Nanobody variants against an Amycolatopsis YbaB/EbfC protein

The target is a YbaB/EbfC DNA-binding family protein from Amycolatopsis.

Target sequence: MSYQDELYHLAREIDATVAAVEQAATGAARNRVTWMLPGELGSVTVTGAGELVDVSVDVAAMKDYSTASLSRQLLLGIQRAEETAARRFETAIAAVRDEERLV

Starting nanobody, numbered sequentially along the chain: QVQLQESGGGLVQAGGSLRLSCAASGSGFSIDYMGWYRQAPGKQRELVAVIEDDDTNYADSVKGRFTISRDNAKNTVYLQMDSLRPEDTAVYYCNAVTNDGNYASYWGQGTQVTVSS

A model of the two together, with the target as the first chain:
Amino acid sequence: MSYQDELYHLAREIDATVAAVEQAATGAARNRVTWMLPGELGSVTVTGAGELVDVSVDVAAMKDYSTASLSRQLLLGIQRAEETAARRFETAIAAVRDEERLV
Amino acid sequence: QVQLQESGGGLVQAGGSLRLSCAASGSGFSIDYMGWYRQAPGKQRELVAVIEDDDTNYADSVKGRFTISRDNAKNTVYLQMDSLRPEDTAVYYCNAVTNDGNYASYWGQGTQVTVSS
């Protein structure tokens, strides 16, 4: 195999890896994942890439908690959902890169 | 499926300390986070502290006095309560969120903490 053939195959491998990563990223952005808020207050929904899409709070649960607690529970739940989705996304992208490099 | 058992409550004088424990029993669960809530009679429940992995969060009223920690091998969370004040008097409840393919939330029965002046 000539040096030119080796460069061609490397370039195609890089292109395939980039395409696989872009497809995974697009898929993640379309996914919706719902996470429970602390204390059964409700839920938050984020994309697989970590963008906040919805917050749903149980009206009955709201009267069980003080305002300070509600605010902290919401902030915690939103931050956790975004951070968890971002970590899972990065792990998935890393796995796609590694799988594409097994040649 | 998960049972939470609080312990360590009691009567203590202002300025004293207590350590609460919450042990999760059951099998095949991953506990995503655990936390402590409290409720005094006639008052609304409030978040005290939450732990997720190594991340902790506290209500402003307890920062610097209370410390939440976790023993993953025992599925147990602790609340070290120092410099206790009469306004800390409440029933303390443990909450856990688990992930076994679905998210679920569990509560303990509560443990009474009474701080006398």

All structures and outcomes described here are computed predictions, not experimental measurements.

Trial 1 makes the changes Y33K/Y103W. Binder Tyr33 in CDR1 hydrogen-bonds to the backbone of target Met36 and rests on Pro38, while binder Tyr103 in CDR3 lies against target Trp35. The variant ranks worse than the start. It has no reliable pose, so the contacts cannot show how much each change costs.

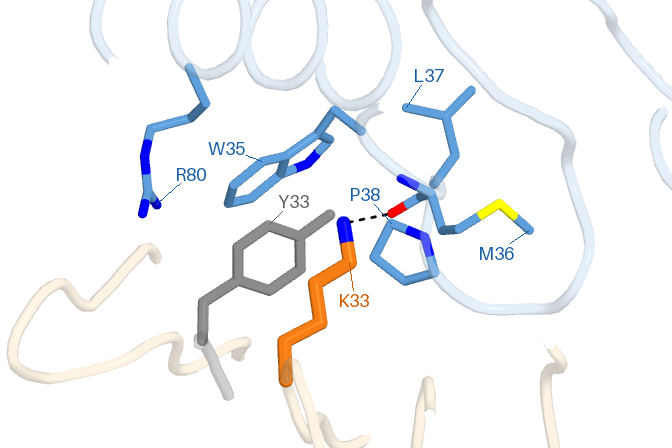
Y33K near target Trp35, Met36, Pro38 and Arg80, with the old side chain gray, the new one orange and target residues blue. The close-ups each come from a single predicted structure, whose polar contacts are dashed; only those that persist from model to model count as bonds in the text.

Trial 2, S105R, replaces a CDR3 serine that sits against target Met36 and Glu40. This ranks worse, and the nanobody cannot be placed with confidence. Arginine could in principle pair with Glu40, but its bulk may outweigh that attraction.

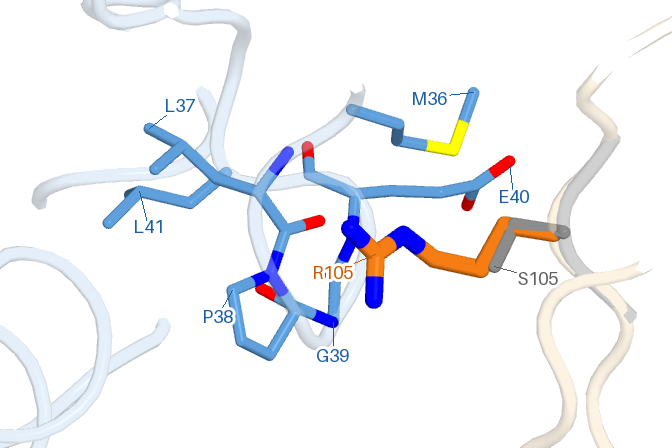
S105R laid onto the earlier pose, beside target Met36 through Leu41.

Trial 3 tests Y33K alone, removing the ring that meets target Met36 and Pro38. The result ranks worse, with no dependable pose. A flexible, charged lysine is probably a poor substitute for an aromatic face against proline.

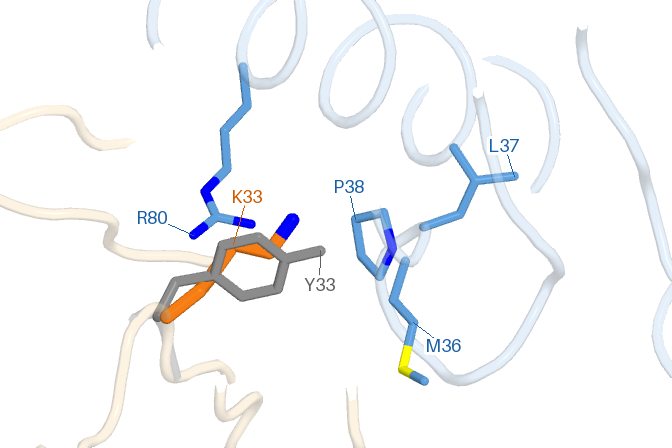
Y33K laid onto the earlier pose, with target Met36, Leu37, Pro38 and Arg80.

In trial 4, Y33P puts proline in place of the same tyrosine beside target Met36 and Pro38. It ranks worse and yields no clear binding geometry. Proline is nonpolar but lacks tyrosine's reach and hydroxyl, and it may also distort CDR1.

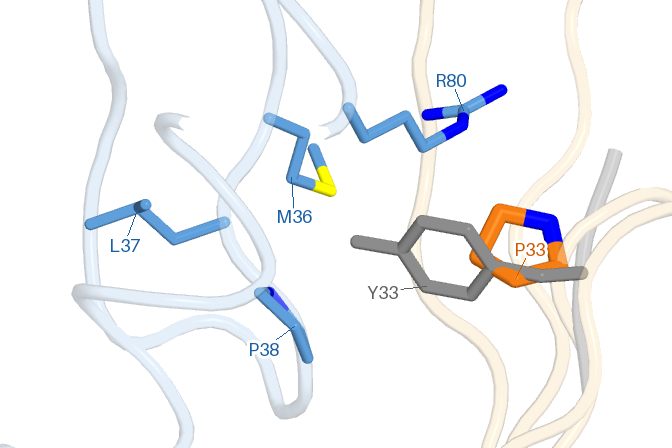
Y33P on the earlier pose, near target Met36, Leu37, Pro38 and Arg80.

Trial 5, S105L, exchanges the serine next to target Met36 and Glu40 for a hydrophobic residue. Leucine ranks worse, and its contacts are unresolved. Since a charged and a nonpolar replacement both lose, limited room is a plausible explanation.

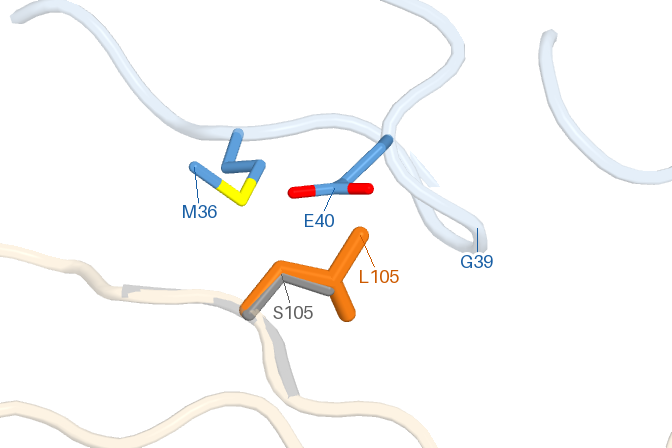
S105L on the earlier pose, with target Met36, Gly39 and Glu40.

Trial 6 combines Y33V/N57L. Besides the tyrosine on target Met36 and Pro38, it replaces CDR2 Asn57, which hydrogen-bonds to Arg72 and touches Leu76 on a target helix. The pair ranks worse, so the start remains the working design. No trustworthy pose emerges. Neither new side chain can form hydrogen bonds, and either loss could matter.

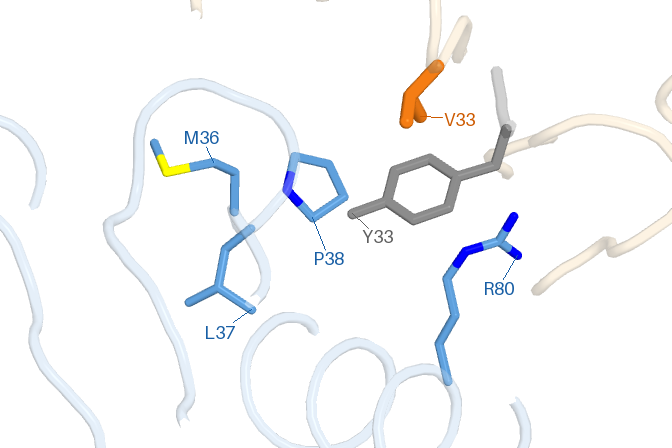
Y33V beside target Met36, Leu37, Pro38 and Arg80.

Trial 7 combines N57T/D100E. It replaces the asparagine on target Arg72 and Leu76, together with CDR3 Asp100, which has no consistent target partner. The variant ranks far better and becomes the working design. Binder Thr57 lies against target Ser69 and Arg72 and hydrogen-bonds to Gln73, while binder Glu100 forms a salt bridge with target Arg87. The pose shifts: binder Tyr33 gains contact with target Leu37, and the backbone hydrogen bond with target Asp64 passes from framework Arg45 to Leu47. Threonine may fit the helix more closely, and the longer glutamate may reach a charge that aspartate cannot, but their contributions are not separated.

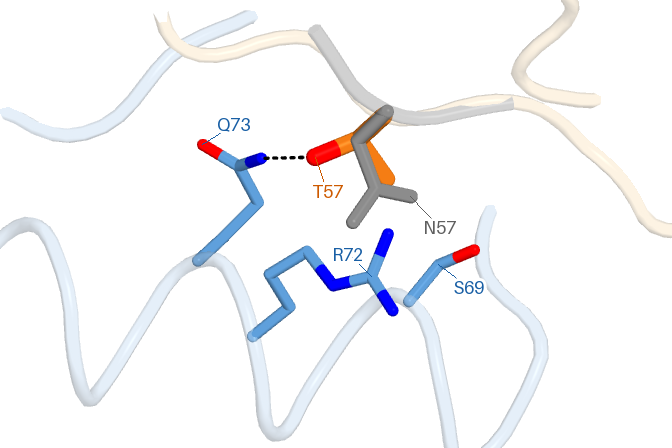
N57T with the old binder laid onto the new pose, near target Ser69, Arg72 and Gln73.

Trial 8, T57G, removes the side chain that now meets target Ser69, Arg72 and Gln73. Without it the design ranks far worse and has no convincing pose. This suggests that threonine's packing and hydroxyl anchor CDR2, although glycine's flexibility could also contribute.

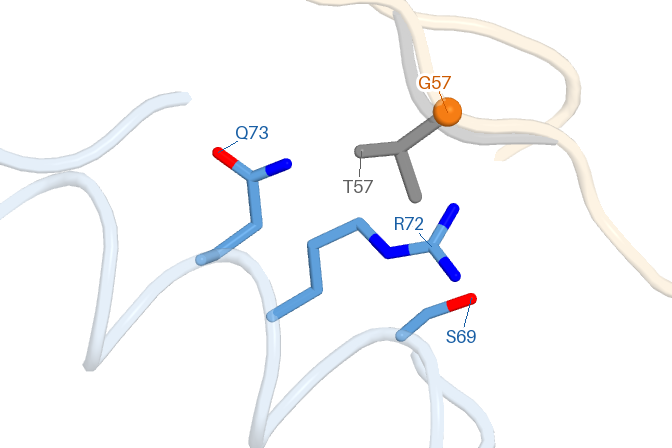
T57G on the earlier pose, with target Ser69, Arg72 and Gln73.

Trial 9, T57D/V97G, alters that same helix contact along with CDR3 Val97, which rests on target Met36 and Pro38. Together the changes rank worse. Binder Asp57 forms a salt bridge with target Arg72 and touches Leu76, but binder Gly97 makes no lasting contact. The pose moves, and CDR1 loses its hold on target Trp35. The new charge pair apparently does not make up for the lost packing, though neither change is tested alone.

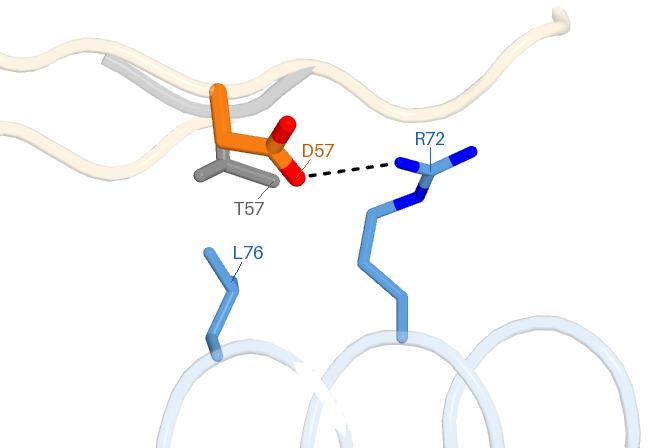
T57D with the old binder laid onto the new pose, beside target Arg72 and Leu76.

Trial 10 is S105P, at a serine that only grazes target Met36 and Glu40 in the working design. The variant ranks far worse. With no reliable pose to inspect, a likely reason is that proline's ring crowds the site or disrupts the backbone at the end of CDR3.

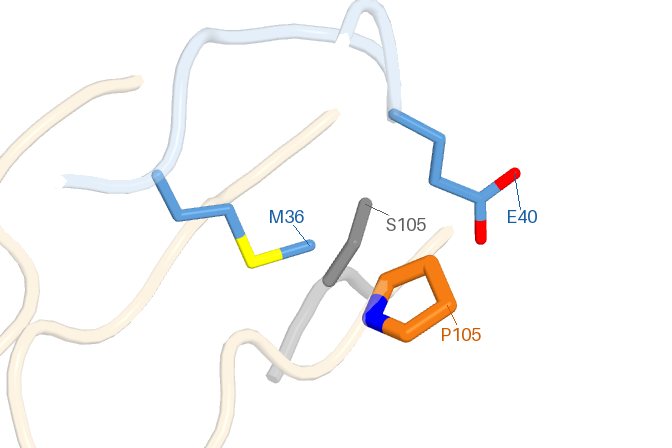
S105P on the earlier pose, near target Met36 and Glu40.

Trial 11, S105M, places a flexible nonpolar chain at the same light contact with target Met36 and Glu40. It too ranks far worse, leaving the complex poorly defined. Every replacement so far is larger than serine and lacks its hydroxyl, so even a lightly engaged position may have strict requirements.

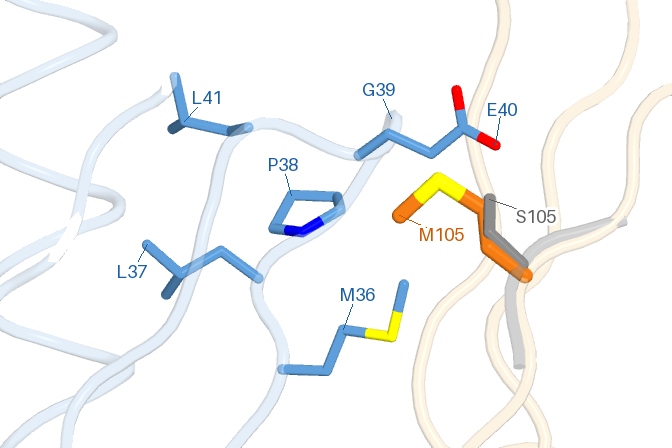
S105M laid onto the earlier pose, alongside target Met36 through Leu41.

Trial 12 makes N99T/S105T. CDR3 Asn99 lies against target Trp35 and Met36 and hydrogen-bonds to the Met36 backbone, while binder Ser105 brushes target Met36 and Glu40. The double change ranks far worse and gives no settled pose. Both positions stay polar, so shape probably matters: threonine branches close to the backbone and lacks asparagine's amide. Either change could be responsible.

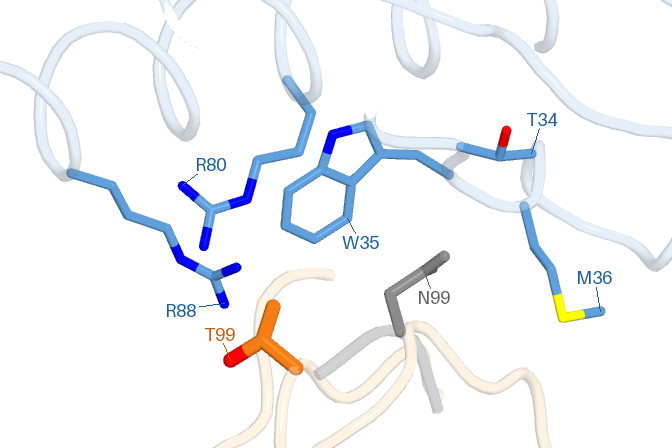
N99T near target Thr34, Trp35, Met36, Arg80 and Arg88.

Trial 13, D54R, reverses the charge of a CDR2 residue with no persistent target contact. The change ranks better and is carried forward. Binder Arg54 has no stable partner in this variant either, so direct contacts do not explain the gain. It may ease repulsion within an acidic CDR2 or improve longer-range electrostatics.

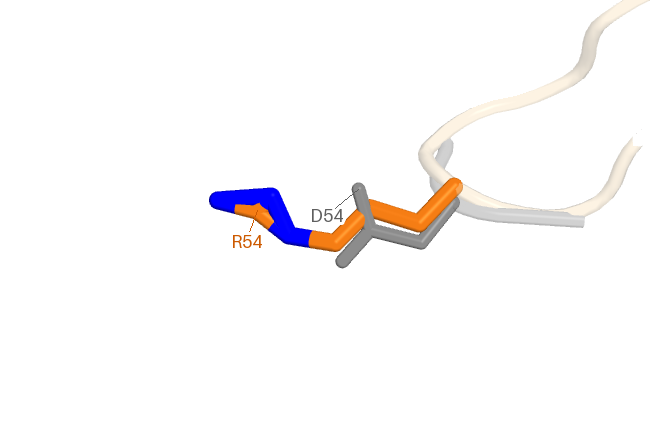
D54R, with no target residue close enough to be drawn.

Trial 14, D32G/N99S, changes CDR1 Asp32, which leans on target Trp35, and binder Asn99, which contacts target Trp35 and the Met36 backbone. This variant ranks far worse. Neither new residue keeps a regular contact, and as the pose shifts, binder Tyr33 leaves target Trp35 for Leu76. The smaller residues seem to release the target strand, although the effect cannot be divided between them.

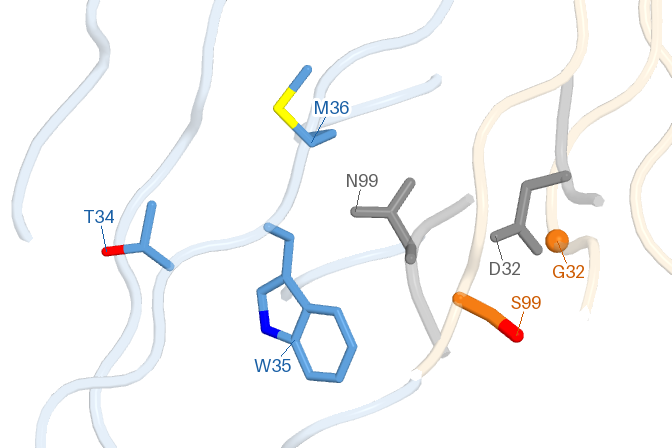
D32G/N99S beside target Thr34, Trp35 and Met36.

Trial 15, Y103P, replaces a CDR3 tyrosine that now rests on target Met36. Proline ranks better and joins the working design. It retains the Met36 contact while the framework adjusts: binder Arg45 gains a salt bridge with target Glu40, and the backbone of binder Leu47 gains a hydrogen bond to target Asp64. Less favorably, binder Glu46 approaches that same acidic residue, and binder Tyr37 loses target Asp64 and Tyr65. Proline may stiffen CDR3 in a suitable shape, but the contacts do not establish this.

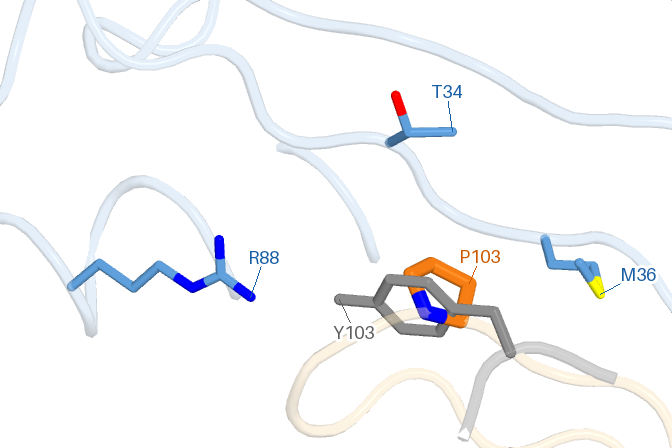
Y103P with target Thr34, Met36 and Arg88.

Trial 16, N99G, removes the side chain that lies on target Trp35 and Met36 and bonds to the Met36 backbone. The design ranks worse, and the change is dropped. Binder Gly99 has no consistent partner, and the pose shifts: binder Asp32 and Tyr33 leave target Trp35 for Arg80, with Tyr33 also reaching target Leu76. This resembles trial 14 and suggests that Asn99 helps hold CDR1 as well as CDR3 against the strand.

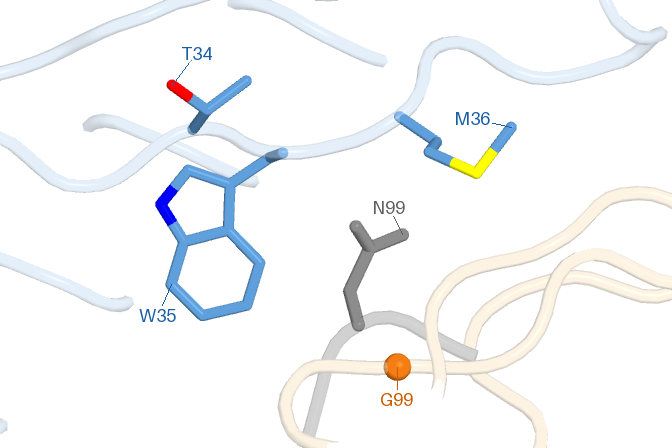
N99G near target Thr34, Trp35 and Met36.

The best design overall is that of trial 15, carrying D54R/N57T/D100E/Y103P. It ranks far better than the start, and its interface is predicted with confidence.

Final sequence: QVQLQESGGGLVQAGGSLRLSCAASGSGFSIDYMGWYRQAPGKQRELVAVIEDRDTTYADSVKGRFTISRDNAKNTVYLQMDSLRPEDTAVYYCNAVTNEGNPASYWGQGTQVTVSS

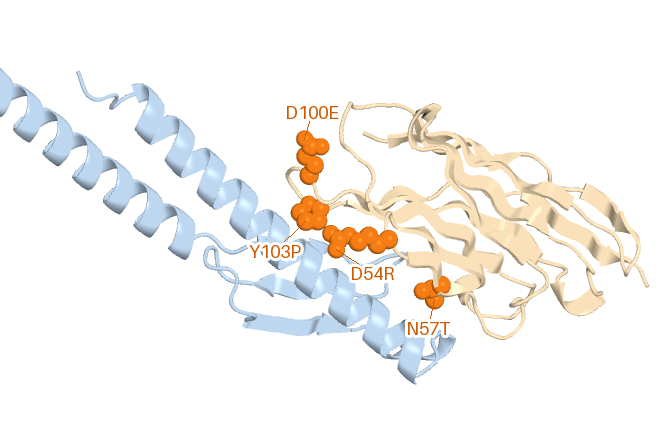
The final complex, with the target pale blue, the binder pale orange and side chains that differ from the start as orange spheres.

The predictions favor a binder that holds both the target's Trp35 to Glu40 segment and the helix bearing Arg72. On the first, they favor an aromatic, hydrogen-bonding Tyr33 against target Trp35 and Pro38, and an amide at binder position 99 bonded to the target's Met36 backbone. Binder Val97 and Pro103 add compact nonpolar packing on Met36. Binder position 105 does best as a small serine, which in the final model joins binder Tyr37 and Asn95 in bonding to the backbone of target Gly39.

On the helix, the favored residue at binder position 57 is threonine, which ends up hydrogen-bonded to target Arg72 and Gln73. Complementary charges lie nearby: binder Asp55 pairs with target Arg72, binder Glu52 with target Arg80, and, in the final model, binder Arg54 with target Glu83 despite lying close to Arg80. Binder Glu100 is retained, but its salt bridge is absent from the final interface and its own value is untested. The predictions argue against replacing the ring at binder position 33, enlarging residue 105, stripping the side chain from 57 or shortening Asn99.